Interviewer: How does a nanobody grip a surface where greasy side chains and exposed backbone lie among charged residues? That is the problem at this site on exodeoxyribonuclease III from Betaproteobacteria.

The target: MKIATWNVNSIKVRLEHLIKWMDLARIDAVVLQETKTVDELFPLAELQAAGFDAVFLGQKTYNGVALVTRKNTIRSVSDVVYNIPGYPDEQKRMIAADIKHVSGTKLRFAGVYVPNGTELGSNRYLYKLDWMSALTTWVREQLQSKTPLVLAGDFNVAPTDADVWDPEAWKGNLLVSPPEREAFERLIKAGLVDTWSLGLHAPETYSWWDYRQAGFEKNHGLRIDHVLASFDIAERIGEVTIDTVPRAWEKPSDHAPVVVVID

The starting nanobody: QVQLQESGGGLVQPGGSLRLSCAASGSTSRIIRNGWYRQAPGKQRELVAAIAIGGRTRYADSVKGRFTISRDNAKNTVYLQMNSLKPEDTAVYYCTAHAFGEVHEYWGQGTQVTVSS

Structure prediction before any mutation:
Amino acid sequence: MKIATWNVNSIKVRLEHLIKWMDLARIDAVVLQETKTVDELFPLAELQAAGFDAVFLGQKTYNGVALVTRKNTIRSVSDVVYNIPGYPDEQKRMIAADIKHVSGTKLRFAGVYVPNGTELGSNRYLYKLDWMSALTTWVREQLQSKTPLVLAGDFNVAPTDADVWDPEAWKGNLLVSPPEREAFERLIKAGLVDTWSLGLHAPETYSWWDYRQAGFEKNHGLRIDHVLASFDIAERIGEVTIDTVPRAWEKPSDHAPVVVVID
Amino acid sequence: QVQLQESGGGLVQPGGSLRLSCAASGSTSRIIRNGWYRQAPGKQRELVAAIAIGGRTRYADSVKGRFTISRDNAKNTVYLQMNSLKPEDTAVYYCTAHAFGEVHEYWGQGTQVTVSS
Repeated sequence: MKIATWNVNSIKVRLEHLIKWMDLARIDAVVLQETKTVDELFPLAELQAAGFDAVFLGQKTYNGVALVTRKNTIRSVSDVVYNIPGYPDEQKRMIAADIKHVSGTKLRFAGVYVPNGTELGSNRYLYKLDWMSALTTWVREQLQSKTPLVLAGDFNVAPTDADVWDPEAWKGNLLVSPPEREAFERLIKAGLVDTWSLGLHAPETYSWWDYRQAGFEKNHGLRIDHVLASFDIAERIGEVTIDTVPRAWEKPSDHAPVVVVID
Repeated sequence: QVQLQESGGGLVQPGGSLRLSCAASGSTSRIIRNGWYRQAPGKQRELVAAIAIGGRTRYADSVKGRFTISRDNAKNTVYLQMNSLKPEDTAVYYCTAHAFGEVHEYWGQGTQVTVSS
């Protein structure tokens, strides 16, 4: 089973990229971020015509999340959760569901778009930290289940200096500040593993590059897109990759998808 | 909470072999990945081999076919078998462990490997 996370930076703009990529990479299920569309305008019919199904939670202009599944290989999608239960929020940032693969594998797949935070010490930064705390509470509740959890998304946090192209220049900045890294560490400590840590990767491997100043060409990136897994699925994690192929396409998202093979 | 101790380093001629060992103690049941890094003088530390909890191994291209990582779970020990050694393999070798629920790795103190005639 191949699962993924991808911040598509508008599903309408990237719809053809998404369909092409899911076929090329043989993706069974993907959680999307920054869909940037209200639910009534989500391109469900086009995805269904291409052999996929979806659940989604969106809003105009900003944010939005979705779970897109391959009909032939994902036999069911159930128990859908929209945003963090017990944390009222108008911003559309989380979707989760139980998925069953044709191999018999069942897991809870959660997709998140963690707040960017905008500026250190701002109200949006404090909202980011509060949102991450609420997520951690929900994750602890999910980990009481026998169903394995996979939590994936754009976390807007580079967890270590190895995840930053110039850690000295970035020191103390948004996305790498101690409070943000500590919030991510608490999430991991709740009972998750960053699946990236299970493999061997070339140095300077990232998931996001600014469009400006030739960031992708210069590899001036961060690793801020992650796939986290509960311990009971961690033994089955095979290959973990950041697929830069779509990032090199015309009019790409500024993010690359992160792909995990579950054996 | 996890402590790592390397052994088996030393001086060897080009074309020779060494076996490095890394004994783990403490909270070893939480280890989900072990690795071997090396650092030559004036160079960046590089990951050369890794073994994950499911037994999957990975190797840097520079050591593929010459180095083999293995783990004895009963002894909480990880091995690096290094064959066909080259002068370019001269470095301090560090073993690492990544524990479940933690972001950062544990590091041993390192063992010197010198490949020289």

Designer: It starts with CDR1 and CDR3 against the target's V193 and F231, and CDR2 reaching toward L200 and E235. Numbering is sequential along each chain, not an antibody scheme. All structures and outcomes here are computed, with binding judged from how the modelled interfaces score.

Interviewer: What does A50L do in CDR2?

Designer: It is predicted to be advantageous. Alanine only grazes the target's G199 and L200, whereas leucine rests against both, probably filling spare room in this loop. The binder's R33 loses contact with L198 and G199, but the mutant becomes the parent sequence, the baseline for comparison.

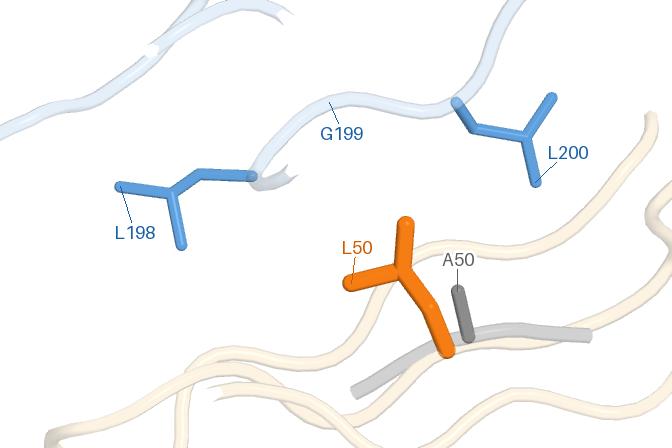
A50L beside target L198, G199 and L200, with the old side chain gray, the new orange and the target blue. Dashes in these pictures mark polar contacts in a single prediction; the text counts only contacts that most of the models share.

Interviewer: And F100V/H104K in CDR3?

Designer: That pair is inferior by the score. Valine keeps the target's V193 and F231 but gives up G191 and L192. Histidine touches target T160 and hydrogen-bonds to E185, while lysine finds no stable partner. Either loss could matter.

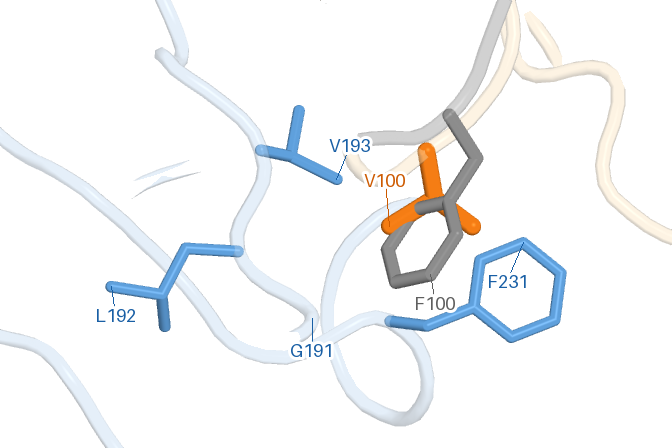
F100V near target G191, L192, V193 and F231.

Interviewer: What about A52V/F100V?

Designer: This mutant is more likely to bind, by the model, and both mutations carry forward. In CDR2, V52 settles against target L198, which alanine hardly reaches. V100 holds G191, V193 and F231. The binder's G101 gains a backbone hydrogen bond with L192, and its E102 a salt bridge with K189. Neither mutation can take the credit alone.

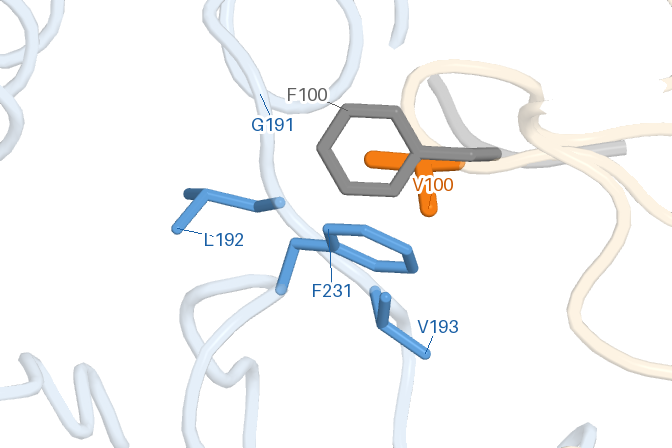
F100V with target G191, L192, V193 and F231.

Interviewer: How does G54K fare in CDR2?

Designer: It is predicted to be damaging. Glycine skims target E235; lysine reaches R236 and I237, bonding to the R236 backbone and forming a salt bridge with D263. But the binder's I53 loses A234 and E235, and V100 loses G191, which may outweigh those gains.

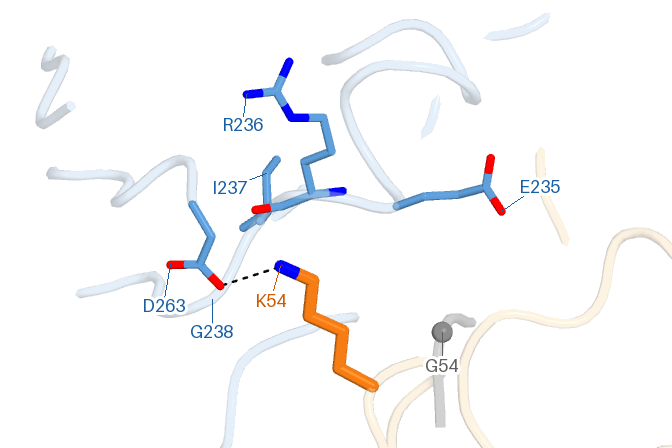
G54K among target E235, R236, I237, G238 and D263.

Interviewer: And R58M, also in CDR2?

Designer: Superior by the score, so it joins the parent sequence. Arginine touches target L200 and pairs with E239. Methionine gives up the salt bridge and lies against both G199 and L200. Nonpolar cover for this loop seems worth more than that charge pair.

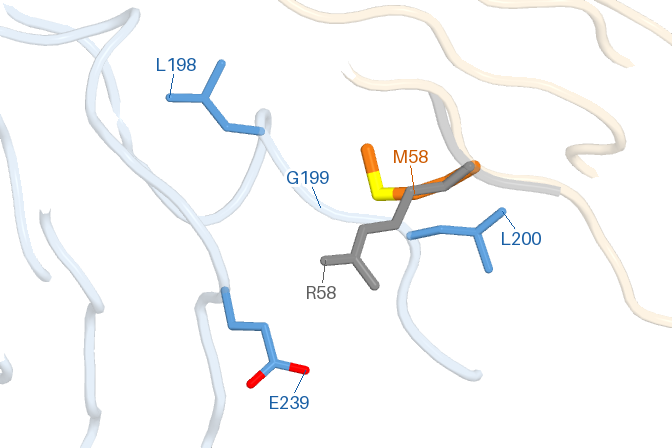
R58M beside target L198, G199, L200 and E239.

Interviewer: What does G54K do with M58 present?

Designer: The mutant is less likely to bind, by the model. Lysine now forms a salt bridge with target E235, yet the binder's I53 again loses A234. An added charge pair apparently need not repay disturbed packing.

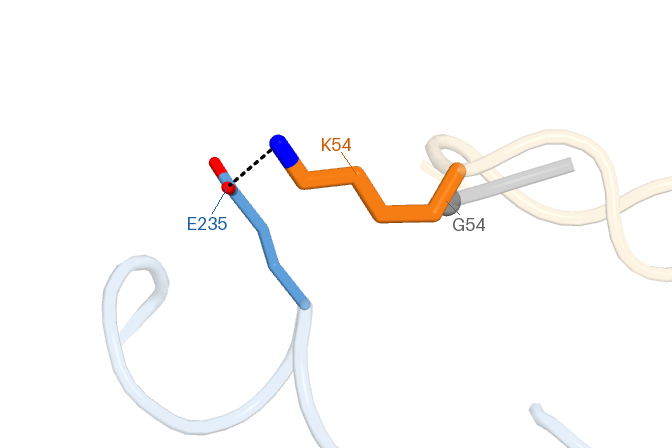
G54K next to target E235.

Interviewer: What about I53L?

Designer: By the score, it is inferior. Both isomers meet the target's F231, A234 and E235, although the binder's L50 loses G199. The contacts leave the result largely unexplained.

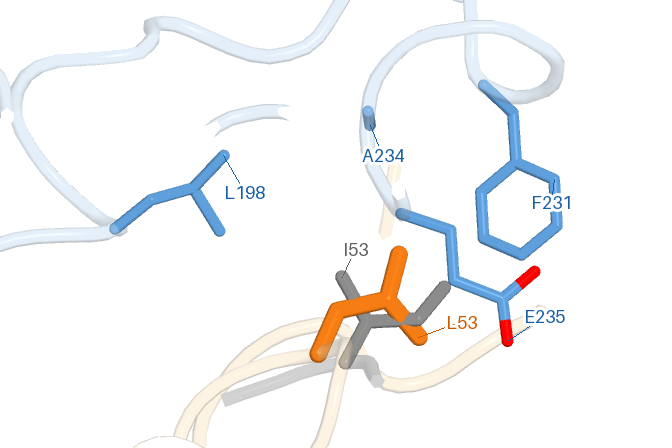
I53L facing target L198, F231, A234 and E235.

Interviewer: And V52W?

Designer: It is predicted to be severely damaging. Tryptophan keeps valine's contact with target L198 and adds a hydrogen bond to its backbone. However, the binder's L50 loses G199, I53 loses A234, and R56 loses its bond to G238. The large ring probably pushes CDR2 out of position.

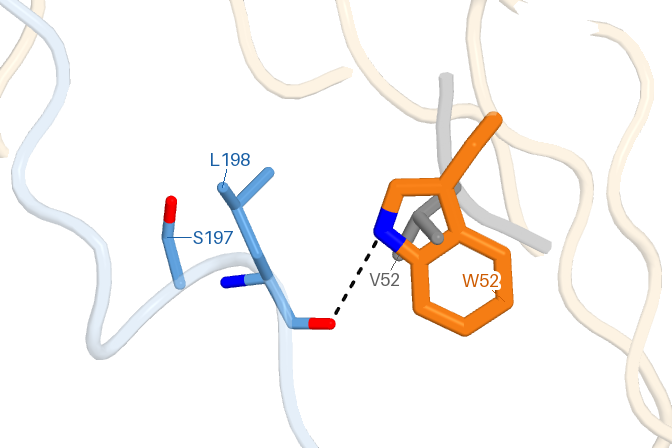
V52W beside target S197 and L198.

Interviewer: How about V100L?

Designer: That is predicted to be tolerated, with no clear gain, so valine stays. Of the target's G191, V193 and F231, leucine retains only F231, and the binder's G101 loses its backbone bond. The contacts don't explain why this costs so little.

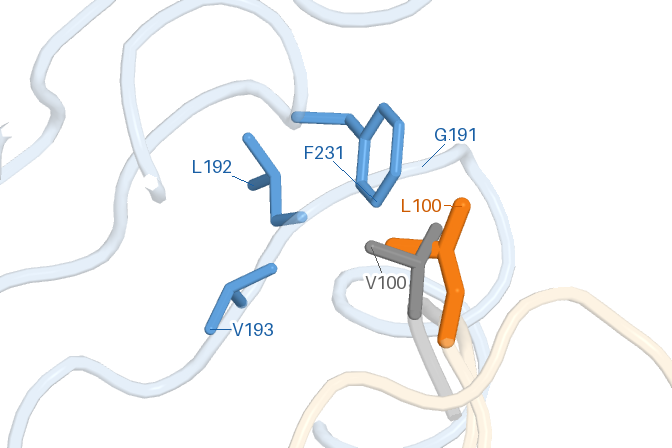
V100L near target G191, L192, V193 and F231.

Interviewer: What happens with L50I/G54S/G101L?

Designer: The model makes it less likely to bind. I50 keeps target G199 and L200, and S54 meets E235. L101 trades glycine's backbone bond to L192 for contact with K189 and F231. Meanwhile the binder's I32 and I53 both lose F231, and its E102 approaches the like-charged E185. Crowding around F231 is plausible, but no single mutation is isolated.

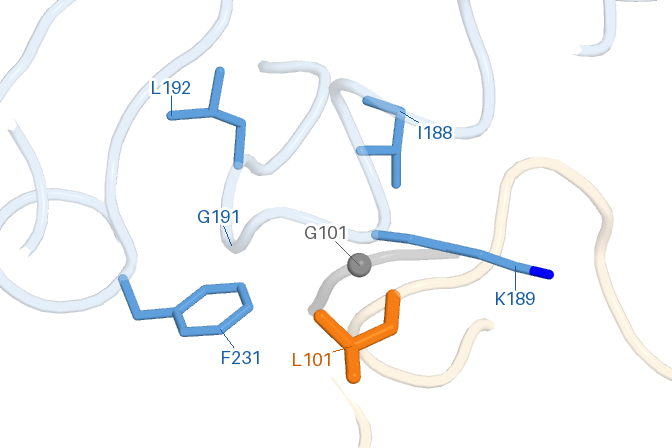
G101L among target I188, K189, G191, L192 and F231.

Interviewer: And R56Y/G101S?

Designer: Far inferior by the score, with no reliable placement on the target. In the parent sequence, R56 in CDR2 hydrogen-bonds to the backbone of target L198, I237 and G238, a network tyrosine is unlikely to reproduce. Serine could also disturb G101's bond to L192.

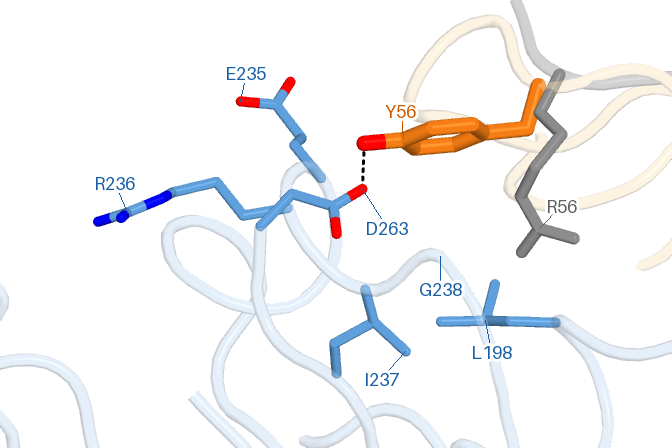
R56Y with target L198, E235, R236, I237, G238 and D263.

Interviewer: What of I53F/V103A?

Designer: This mutant is much less likely to bind, by the model, and its position is uncertain. Phenylalanine may be too bulky where isoleucine meets target F231, A234 and E235. In CDR3, alanine would offer less than valine to the helix bearing F184, E185 and I188.

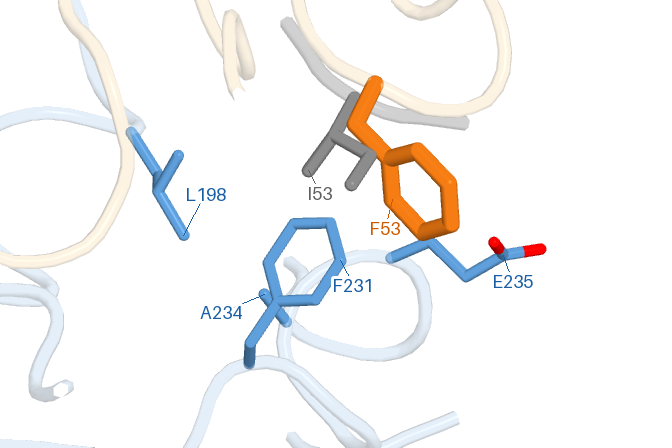
I53F, overlaid on the parent sequence's pose, near target L198, F231, A234 and E235.

Interviewer: And I32T/V100R/V103A?

Designer: They are predicted to be highly damaging together, and no trustworthy complex emerges. I32 in CDR1 normally covers target V193, L198 and F231. Threonine there and arginine at 100 would bring polarity to a greasy patch, while A103 would shorten the reach toward I188. Their shares cannot be separated.

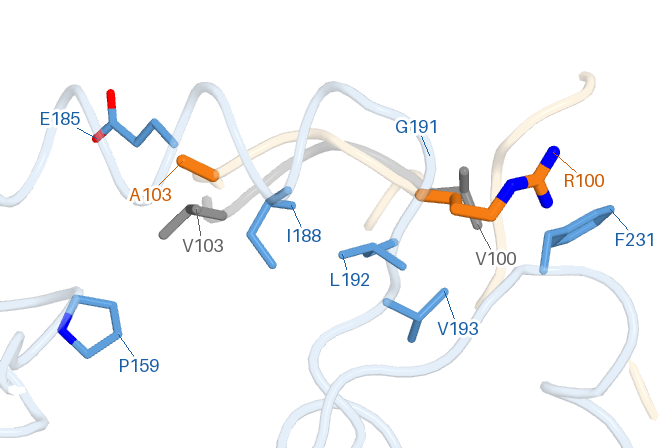
V100R/V103A, overlaid on the parent sequence's pose, near target P159, E185, I188, G191, L192, V193 and F231.

Interviewer: How does V52W/G54H/V100I do?

Designer: The score rates it far inferior, and the docking is too uncertain to read contacts. Tryptophan beside target L198 is a suspect, given its result alone, but histidine near E235 or isoleucine near V193 could contribute.

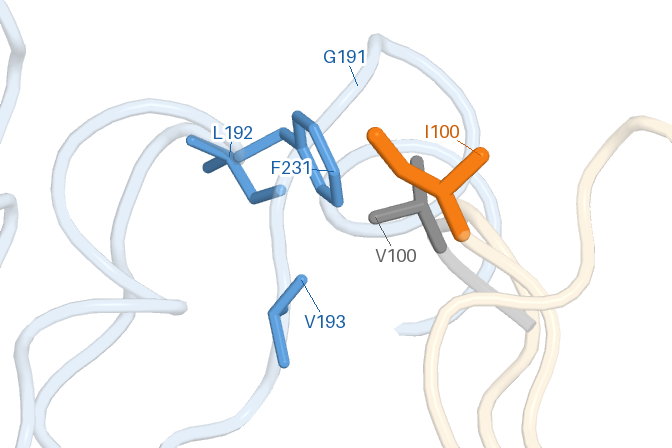
V100I with target G191, L192, V193 and F231.

Interviewer: What about I53N/E102Q?

Designer: Binding is much less likely, by the model. Asparagine hydrogen-bonds to target E235 but abandons F231 and A234. Glutamine loses the salt bridge with K189 and merely brushes I188. The new hydrogen bond seems a poor exchange for those contacts.

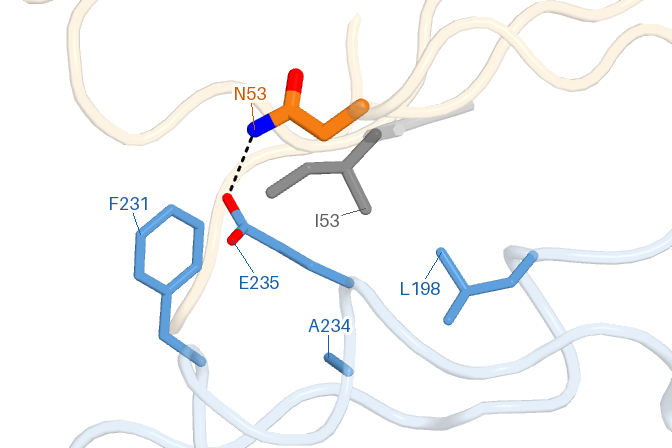
I53N facing target L198, F231, A234 and E235.

Interviewer: And R30L/V52L?

Designer: The pair is predicted to be damaging. In CDR1, L30 leans on target F231, which arginine scarcely meets. L52 still touches L198, but the binder's L50 loses G199, I53 loses A234, and R56 loses its bond to L198. The resemblance to V52W suggests limited room at 52.

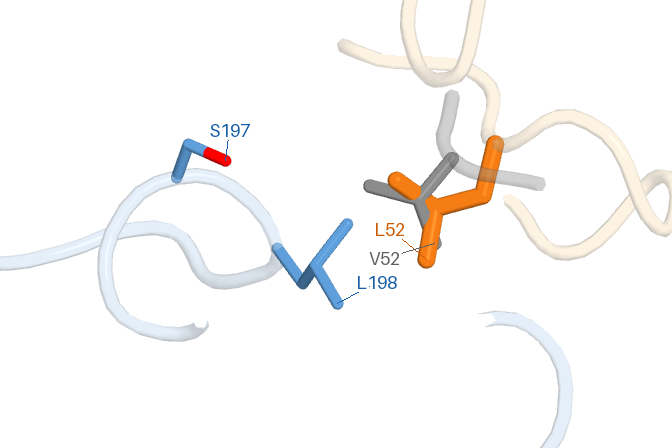
V52L beside target S197 and L198.

Interviewer: What does G54K/H98L/V100F do?

Designer: It is superior by the score and becomes the parent sequence. K54 lies against target E235, which glycine skims. L98 in CDR3, like histidine, only grazes S197, and F100 meets G191, V193 and F231 as valine does. The binder's I53 gains L198 while I32 loses it, and the G101 bond and E102 salt bridge disappear. G54K alone is unfavorable in earlier backgrounds, so context seems to matter, but the contacts don't reveal which mutation helps.

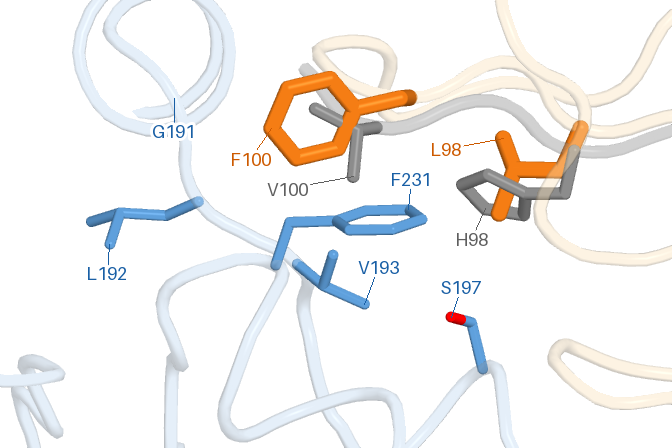
V100F/H98L near target G191, L192, V193, S197 and F231.

Interviewer: Which design comes out best overall?

Designer: That one, which is far superior to the start by the score and has a confidently predicted interface. It carries A50L/A52V/G54K/R58M/H98L, with the original F100 restored.

Its sequence: QVQLQESGGGLVQPGGSLRLSCAASGSTSRIIRNGWYRQAPGKQRELVALIVIKGRTMYADSVKGRFTISRDNAKNTVYLQMNSLKPEDTAVYYCTALAFGEVHEYWGQGTQVTVSS

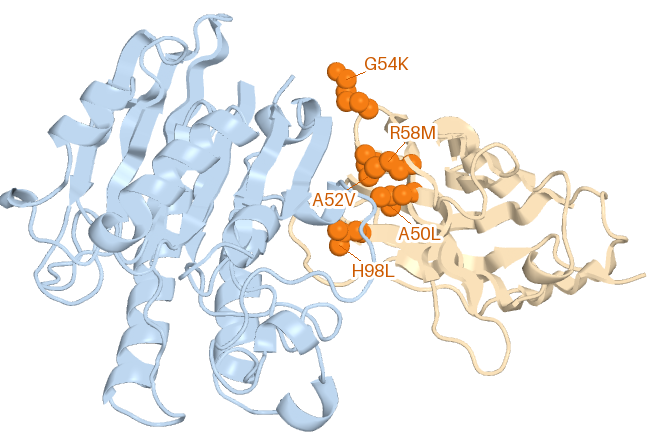
The final complex, with the target pale blue, the binder pale orange and side chains differing from the start as orange spheres.

Interviewer: So what does this target want from a binder?

Designer: The predictions favor well-fitted nonpolar side chains. The binder's L50 and M58, with framework L47, cover the target's loop around L200, and a compact V52 meets L198. I32, I53 and F100 surround target F231, with valine or leucine also workable at 100, and V103 rests against F184 and I188.

The polar anchors worth keeping appear to be the binder's R33 and R56, bonding to target backbone, and H104, bonding to E185, though none is changed alone.

The predictions disfavor bulk at 52 and even a swap to leucine at 53. Mutants that put polar residues against the F231 patch or shrink V103 also fare badly, though always with other mutations present. Above all, they argue against winning a salt bridge or hydrogen bond at the expense of neighboring packing.